Mutating an antibody Fv against a bacterial Fis family regulator

The binder covers a mostly helical surface of a bacterial Fis family transcriptional regulator, where charged and hydrophobic side chains mingle and loops flank the helices. Every structure and outcome here comes from prediction, and no affinity has been measured.

Target: MEQNISVNYPESLASSLKMNSSEFSNEMKNISLVKLYEIGRISSTLASKVLKITRLDFLDLLQKYKVSYFANGLESELENDFANA

Starting Fv: VH: DVQLQESGPSLVKPSQTLSLTCSVTGDSVASGFWSWIRKFPGNRLEYMGYVDDDGDTYYNPSLKSRISITRDTSKNQYYLDLNSVTTEDTATYYCANQLKDYWGQGTLVTVSA VL: DIVLTQSPATLSVTPGNSVSLSCRASQSVKDGVHWYQQKSHESPRLLIKFASILVSGIPSRFSGSGSGTDFTLSINSVETEDFGMYFCQQRIGSPATFGGGTKLEIK

Folding the sequences together gives this model.
Amino acid sequence: MEQNISVNYPESLASSLKMNSSEFSNEMKNISLVKLYEIGRISSTLASKVLKITRLDFLDLLQKYKVSYFANGLESELENDFANA
Amino acid sequence: DVQLQESGPSLVKPSQTLSLTCSVTGDSVASGFWSWIRKFPGNRLEYMGYVDDDGDTYYNPSLKSRISITRDTSKNQYYLDLNSVTTEDTATYYCANQLKDYWGQGTLVTVSA
Amino acid sequence: DIVLTQSPATLSVTPGNSVSLSCRASQSVKDGVHWYQQKSHESPRLLIKFASILVSGIPSRFSGSGSGTDFTLSINSVETEDFGMYFCQQRIGSPATFGGGTKLEIK
Repeated sequence: MEQNISVNYPESLASSLKMNSSEFSNEMKNISLVKLYEIGRISSTLASKVLKITRLDFLDLLQKYKVSYFANGLESELENDFANA
Repeated sequence: DVQLQESGPSLVKPSQTLSLTCSVTGDSVASGFWSWIRKFPGNRLEYMGYVDDDGDTYYNPSLKSRISITRDTSKNQYYLDLNSVTTEDTATYYCANQLKDYWGQGTLVTVSA
Repeated sequence: DIVLTQSPATLSVTPGNSVSLSCRASQSVKDGVHWYQQKSHESPRLLIKFASILVSGIPSRFSGSGSGTDFTLSINSVETEDFGMYFCQQRIGSPATFGGGTKLEIK
């Protein structure tokens, strides 16, 4: 059985962001896993499993937080006027 | 810029394998998620599956292991094989990269005796 | 599978008026609904990501809202170029699924 780790935040922080507890908790999980992915500490496969979403949706989620994904040693980024962000 | 173009037969007989090619220019199929989506008569869309940047595949369970999606990075193409087709597989087939909202123009495939 | 139910199936509107299109999910998809437009003889085009994020290059008369199971695409002051099919999609659950579509047509 997997052990869980909890992190406490003041409820007033969630309120100041106009979030209920569930919204705040979900947002913190998204932000933290996206950042750990960005800095290379976890894979998109692990991040998506922890979030219980598809790997496709996790990679799409990166764009919400303005994080580029890296795949299979991709050397260059395509320049585009792309709108996914 | 990026272009996706579907190619393959427009008519397939029941029980045969439907095989389509997506040719990609302007981006590499070795990176990203490259999917097949089809639109049935009556405007119903179905997500069929994808090949990802690791070369791993995901298939819609509704296709009952009839589906295979593969890629050839040296040709910058990826492929759909759909086995044992019936007339209910008649649809317009799109190749797509949904992360970047790239779509091919679609190709109508009719399954008929 | 997560079923997305779109309503109405057809929406007739006079250009200049505003409309709202509904997408309802059979279970919570958080904010993970995306909206596509497909005009006749064209490929789908992404309008809105994650319920409310307008895609760059899409006119500001389009907006989206909702969370959980109920989602809305709104078009303020419909223009003649807006007529066509609209689909919602979710990718939270596997498989990814689309709604049945709403046809927006001229009254």

Binder residues carry H: for the heavy chain or L: for the light chain, numbered sequentially along each. Unprefixed residues belong to the target. Each design is made from, and compared with, the best so far, called the incumbent. The starting Fv has no reliably predicted placement on the target.

1. What does L:V55I do in CDR-L2? With the Fv's placement uncertain, the valine has no known partner. The modelled interaction is essentially unchanged, and the starting Fv stays. Isoleucine makes no consistent contact, so its extra carbon probably has nothing to bury against.

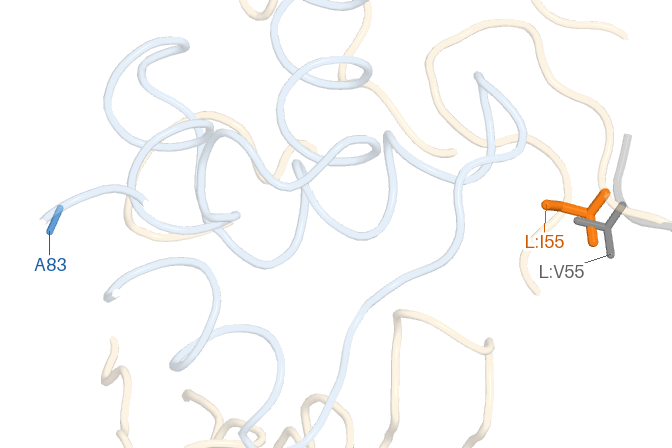
L:V55I is shown near A83, with the old side chain gray, the new one orange and target residues blue. The close-ups each come from a single predicted structure, whose polar contacts are dashed; the description keeps to bonds found in a majority of the models.

2. What follows from L:A96R in CDR-L3? The alanine likewise has no contacts that can be trusted. The modelled interaction gets stronger, and this design becomes the incumbent. Arginine lies against L56 and forms salt bridges with D57 and D60. Its long stem and positive tip likely anchor the Fv where a hydrophobic residue adjoins acidic ones.

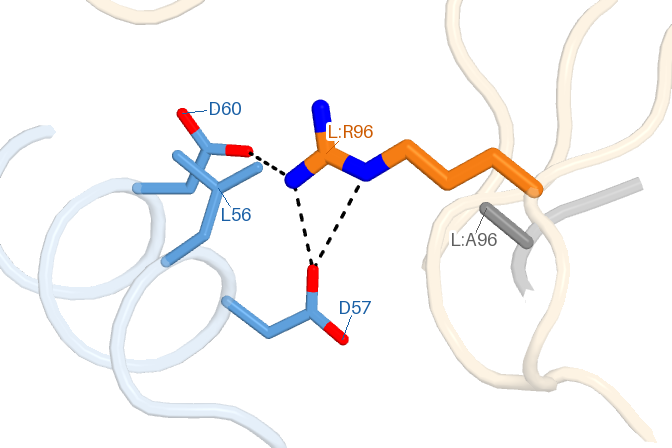
L:A96R is shown with L56, D57 and D60.

3. How do H:D52K and H:L99V fare together? The CDR-H2 aspartate pairs with R55, while the CDR-H3 leucine rests on L56, L59, D60 and Y69 and makes a backbone hydrogen bond to Q63. The predicted effect is strongly negative, and both are dropped. The Fv no longer docks convincingly. Lysine may repel R55 and valine may fall short of the leucines, but their effects cannot be separated.

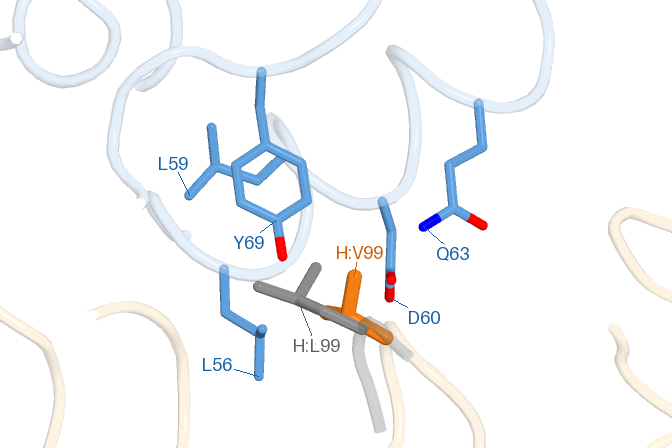
H:L99V is overlaid on the earlier pose, beside L56, L59, D60, Q63 and Y69.

4. What happens with L:F50W in CDR-L2? The phenylalanine lies across D60, L61 and K64. The predicted effect is neutral, so the incumbent stays. Tryptophan covers the same residues, and its larger ring appears to add nothing.

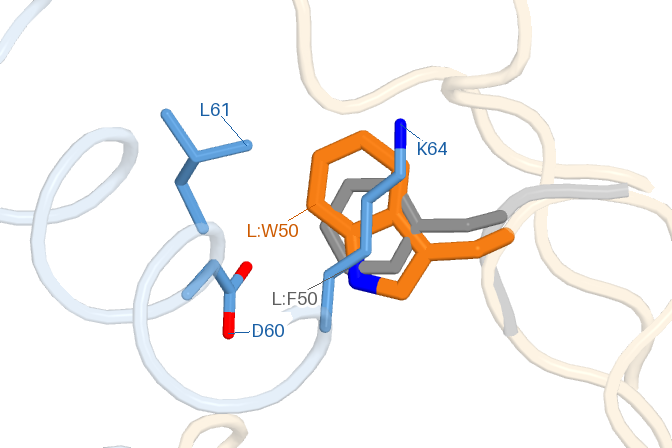
L:F50W is shown with D60, L61 and K64.

5. What comes of H:D52W? The aspartate forms a salt bridge with R55. The modelled interaction gets much weaker, and the mutation is discarded. No dependable pose remains. Both replacements tried here remove the negative charge and add bulk, suggesting that R55 needs a compact acidic partner.

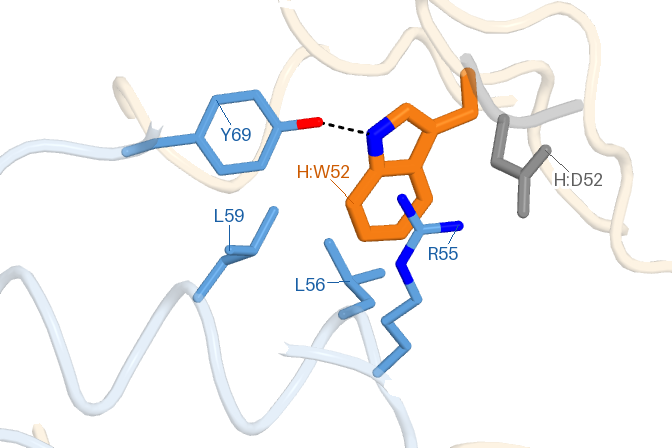
H:D52W is shown with R55, L56, L59 and Y69.

6. What is the effect of pairing H:Q98L with L:I92S? The CDR-H3 glutamine only grazes D60, and the CDR-L3 isoleucine only grazes D57. The predicted effect is positive, and both enter the incumbent. Leucine brushes L56 and serine brushes I53. Elsewhere, H:Y50 and H:Y58 now pack against T54, and H:D54 hydrogen-bonds to N72. The gain may come from a reseated CDR-H2, and neither mutation can be credited alone.

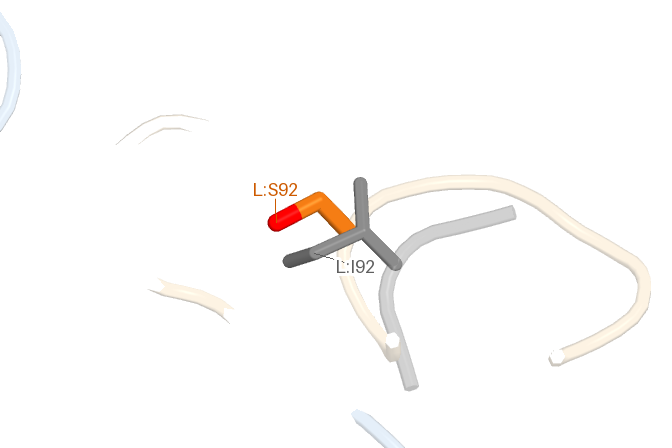
L:I92S is shown, with no target residue near enough to draw.

7. Where does H:Y58F in CDR-H2 lead? The tyrosine rests against T54. The modelled interaction gets weaker, so tyrosine stays. Phenylalanine keeps no lasting contact. Although H:L98 now packs on L56, H:Y50 leaves T54, and the hydrogen bonds from H:D54 to N72 and L:H34 to D60 disappear. The hydroxyl may help position the ring and its loop.

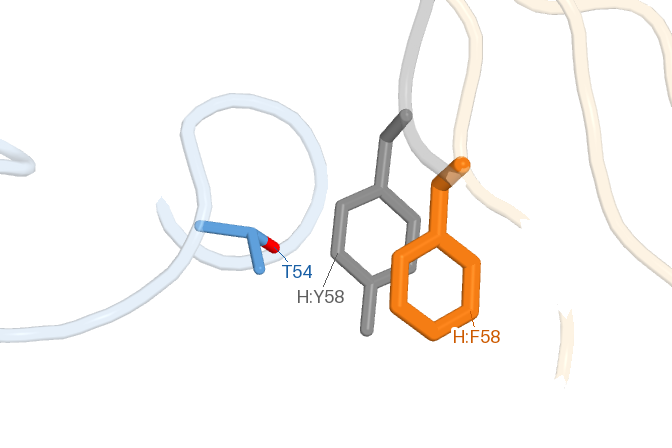
H:Y58F is shown with T54.

8. What does H:D53E change in CDR-H2? The aspartate pairs with R55, lies against N72 and makes a backbone hydrogen bond to it. The modelled interaction holds about level, and the incumbent stands. Glutamate keeps the salt bridge and hydrogen-bonds to Y69, while H:D54 loses its bonds to R55 and N72. The gains and losses seem to cancel.

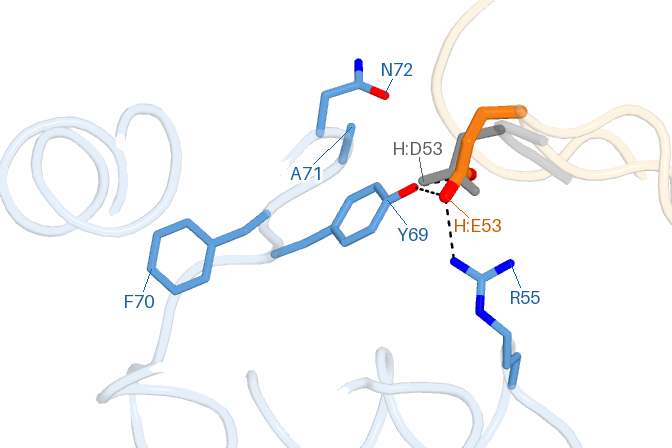
H:D53E is shown with R55, Y69 and N72.

9. How does H:Y58N compare? The tyrosine again starts out against T54. The predicted effect is negative, and the mutation is set aside. Asparagine hardly reaches T54. H:Y50 loses that residue too and L:K30 loses N26, though L:R91 gains packing on D60. Since neither a plain ring nor a small polar group substitutes, this position probably needs tyrosine's reach and hydroxyl together.

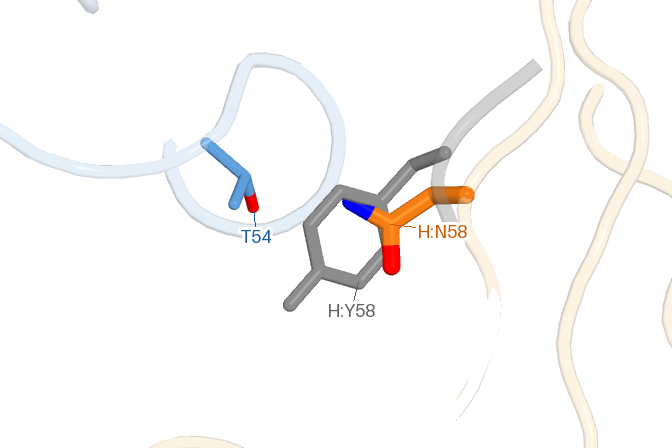
H:Y58N is shown with T54.

10. What results from H:D54Q in CDR-H2? The aspartate has a salt bridge to R55 and a hydrogen bond to N72. The modelled interaction gets weaker, leaving the incumbent in place. Glutamine merely skims R55, H:Y50 comes off T54, and L:R91 shifts its packing from D57 to D60. Losing a negative charge beside R55 is the likely cause.

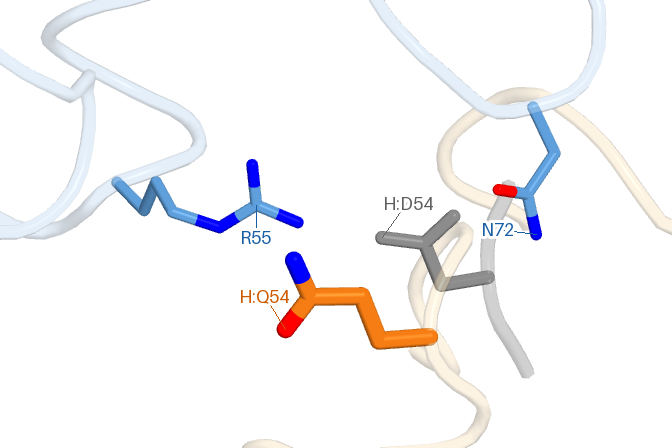
H:D54Q is shown with R55 and N72.

11. What does H:Y50F do in CDR-H2? The tyrosine sits against T54 and L56. The predicted effect is sharply negative, so tyrosine is retained. The Fv shifts, putting phenylalanine against R55, L56 and L59. H:F33 moves from R55 and L56 to S44 and L62, and H:D53 loses its salt bridge. The hydroxyl apparently helps hold the heavy chain in register.

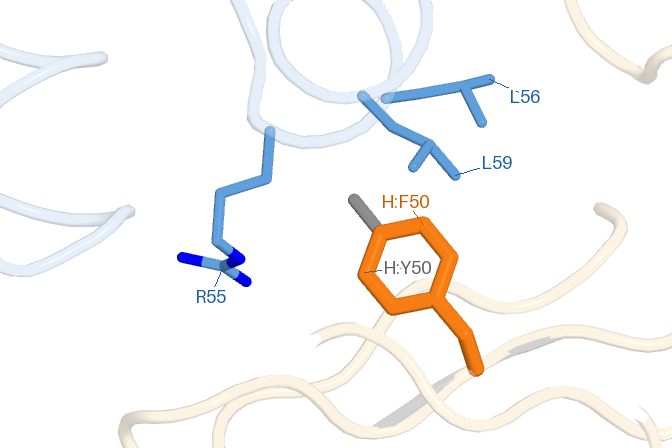
H:Y50F is shown with R55, L56 and L59, the old binder overlaid on the new pose.

12. How does H:L99W turn out? The leucine nestles against L56, L59 and D60, with its backbone bonded to Q63. The modelled interaction gets weaker, and leucine stays. Tryptophan keeps L59 and the backbone bond but trades L56 and D60 for packing on Q63 and Y69. Hydrogen bonds from H:D54, L:H34 and L:R91 also vanish, suggesting that the ring is too large to sit as leucine does.

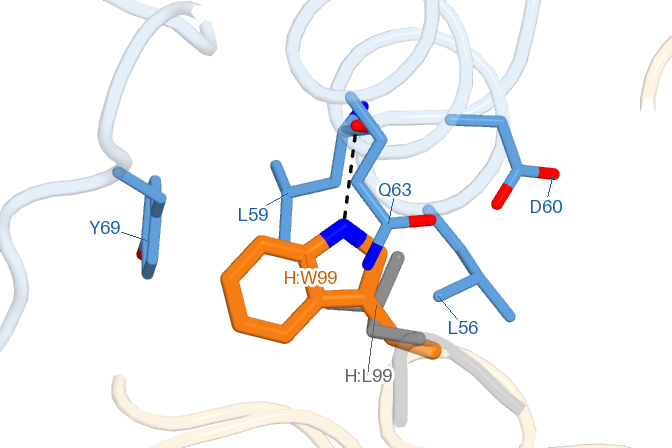
H:L99W is shown with L56, L59, D60, Q63 and Y69.

13. What happens with L:S94P in CDR-L3? The serine makes only glancing contact with T54. The modelled interaction gets much stronger, and this design takes over as incumbent. Proline packs against both I53 and T54. Its ring likely supplies a nonpolar face for this target loop and may also stiffen CDR-L3.

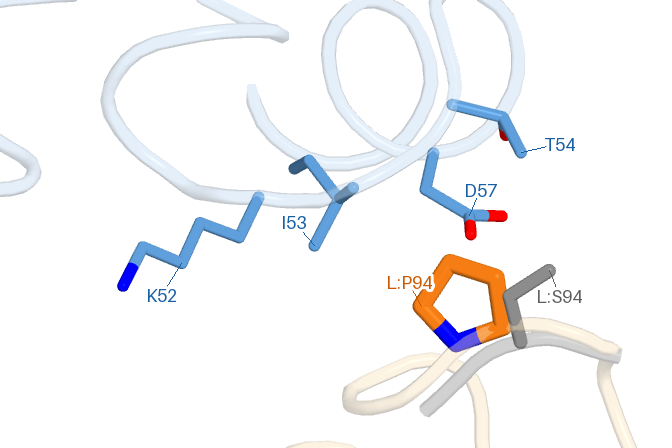
L:S94P is shown with K52, I53, T54 and D57.

14. What do H:G32N and L:R91D do together? The CDR-H1 glycine just brushes Y69. The CDR-L3 arginine lies along D57, hydrogen-bonds to its backbone and forms a salt bridge with D60. The predicted effect is strongly negative, and neither is kept. The Fv's placement becomes uncertain. Repulsion by D57 and D60 is a plausible cause, though replacing glycine may also contribute.

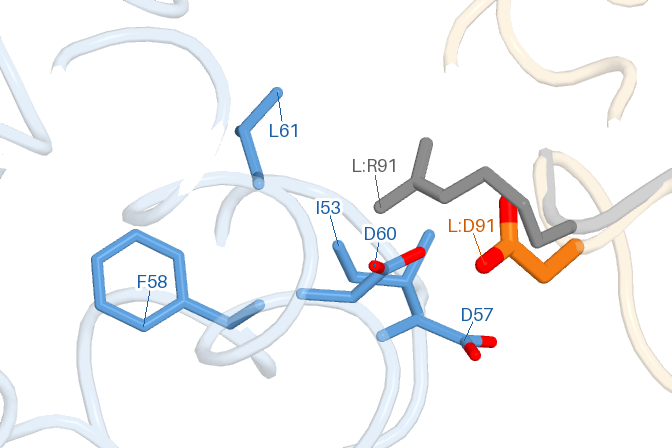
L:R91D is overlaid on the earlier pose, beside I53, D57, D60 and L61.

15. How does L:F50W fare on this incumbent? The phenylalanine still covers D60, L61 and K64. This time the predicted effect is negative, so phenylalanine stays. Tryptophan touches the same residues, and the contacts do not explain the difference from design 4.

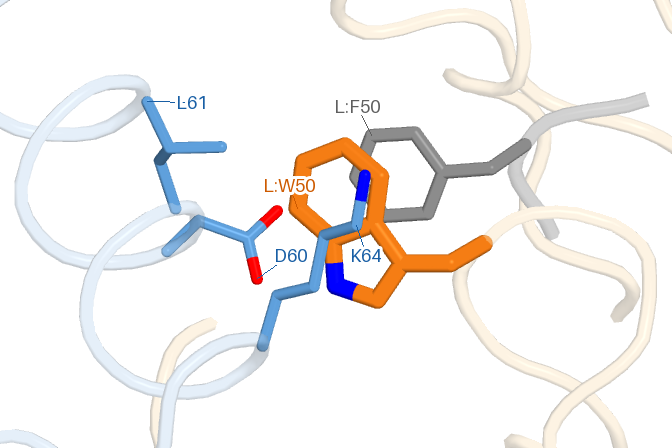
L:F50W is shown with D60, L61 and K64.

16. What comes of combining H:D53E and H:L98F? The aspartate pairs with R55, and the leucine lightly touches L56. The modelled interaction gets weaker, and the pair is dropped. Glutamate keeps R55 and bonds to Y69, while phenylalanine still only grazes L56. H:L99 and L:H34 lose D60, and L:K49 loses Q63. The bulkier ring may disturb its neighbours, but this design alone cannot assign the loss.

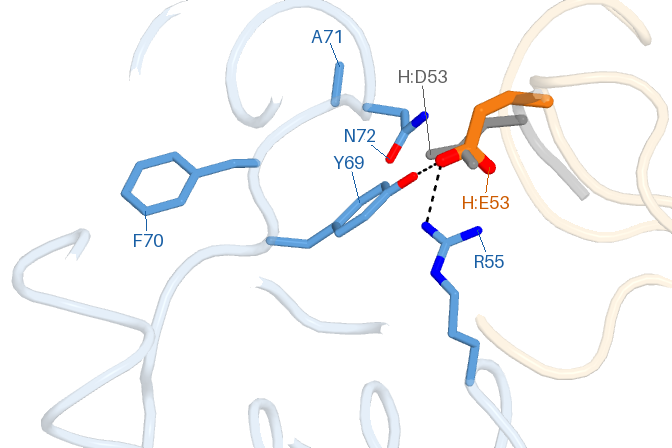
H:D53E is shown with R55, Y69 and N72.

17. What does H:D53E do alone on this incumbent? The aspartate's partner is again R55. The predicted effect is neutral, so aspartate stays. Glutamate preserves the salt bridge and adds the Y69 hydrogen bond. Either acid seems to serve, which points to H:L98F, alone or in combination, as the trouble in design 16.

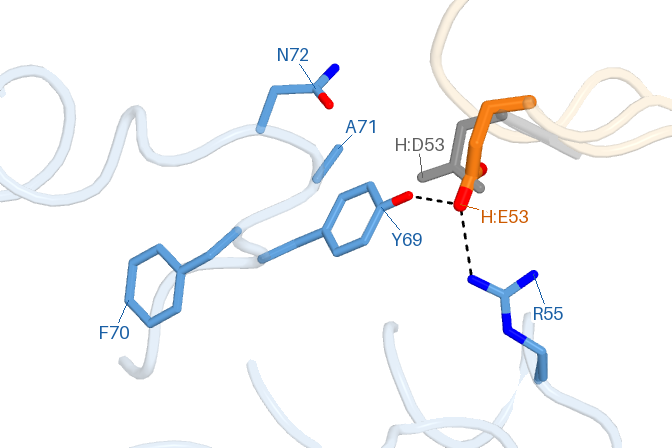
H:D53E is shown with R55, Y69 and N72.

The best overall is design 13, carrying H:Q98L, L:I92S, L:S94P and L:A96R. Its modelled interaction is much stronger than the starting Fv's, and its interface is predicted with confidence.

Final Fv: VH: DVQLQESGPSLVKPSQTLSLTCSVTGDSVASGFWSWIRKFPGNRLEYMGYVDDDGDTYYNPSLKSRISITRDTSKNQYYLDLNSVTTEDTATYYCANLLKDYWGQGTLVTVSA VL: DIVLTQSPATLSVTPGNSVSLSCRASQSVKDGVHWYQQKSHESPRLLIKFASILVSGIPSRFSGSGSGTDFTLSINSVETEDFGMYFCQQRSGPPRTFGGGTKLEIK

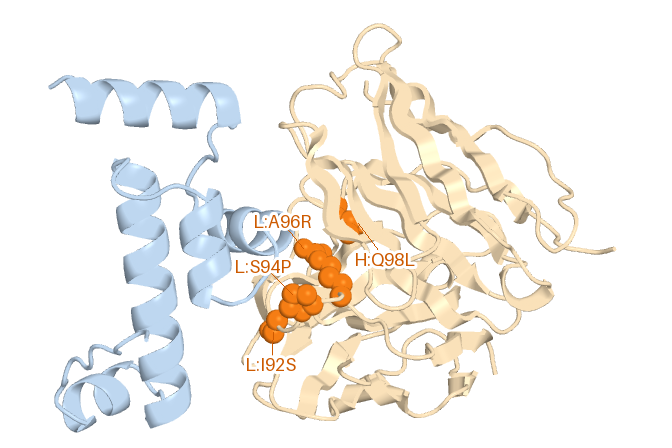
The final complex shows the target in pale blue, the binder in pale orange and the changed side chains as orange spheres.

The predictions favor a binder that matches the charges on this surface. R55 calls for acids: aspartate at H:52, either acid at H:53, and aspartate over glutamine at H:54. D57 and D60 call for arginines at L:91 and L:96, with L:H34 also bonding to D60. Around the rim, L:D31 pairs with K64, L:K49 bonds to Q63, L:S67 bonds to E23 and L:K30 rests on N26.

The favored packing comes from H:F33 and H:L99 on L56 and L59, L:F50 over L61, and proline at L:94 against I53 and T54. T54 also suits tyrosines at H:50 and H:58, and the hydrogen bond from H:Y50 to the R55 backbone may explain why its hydroxyl matters. The predictions argue against removing those hydroxyls, placing like charges opposite R55 or the acidic pair, and adding larger rings at H:52, H:99, L:50 and probably H:98.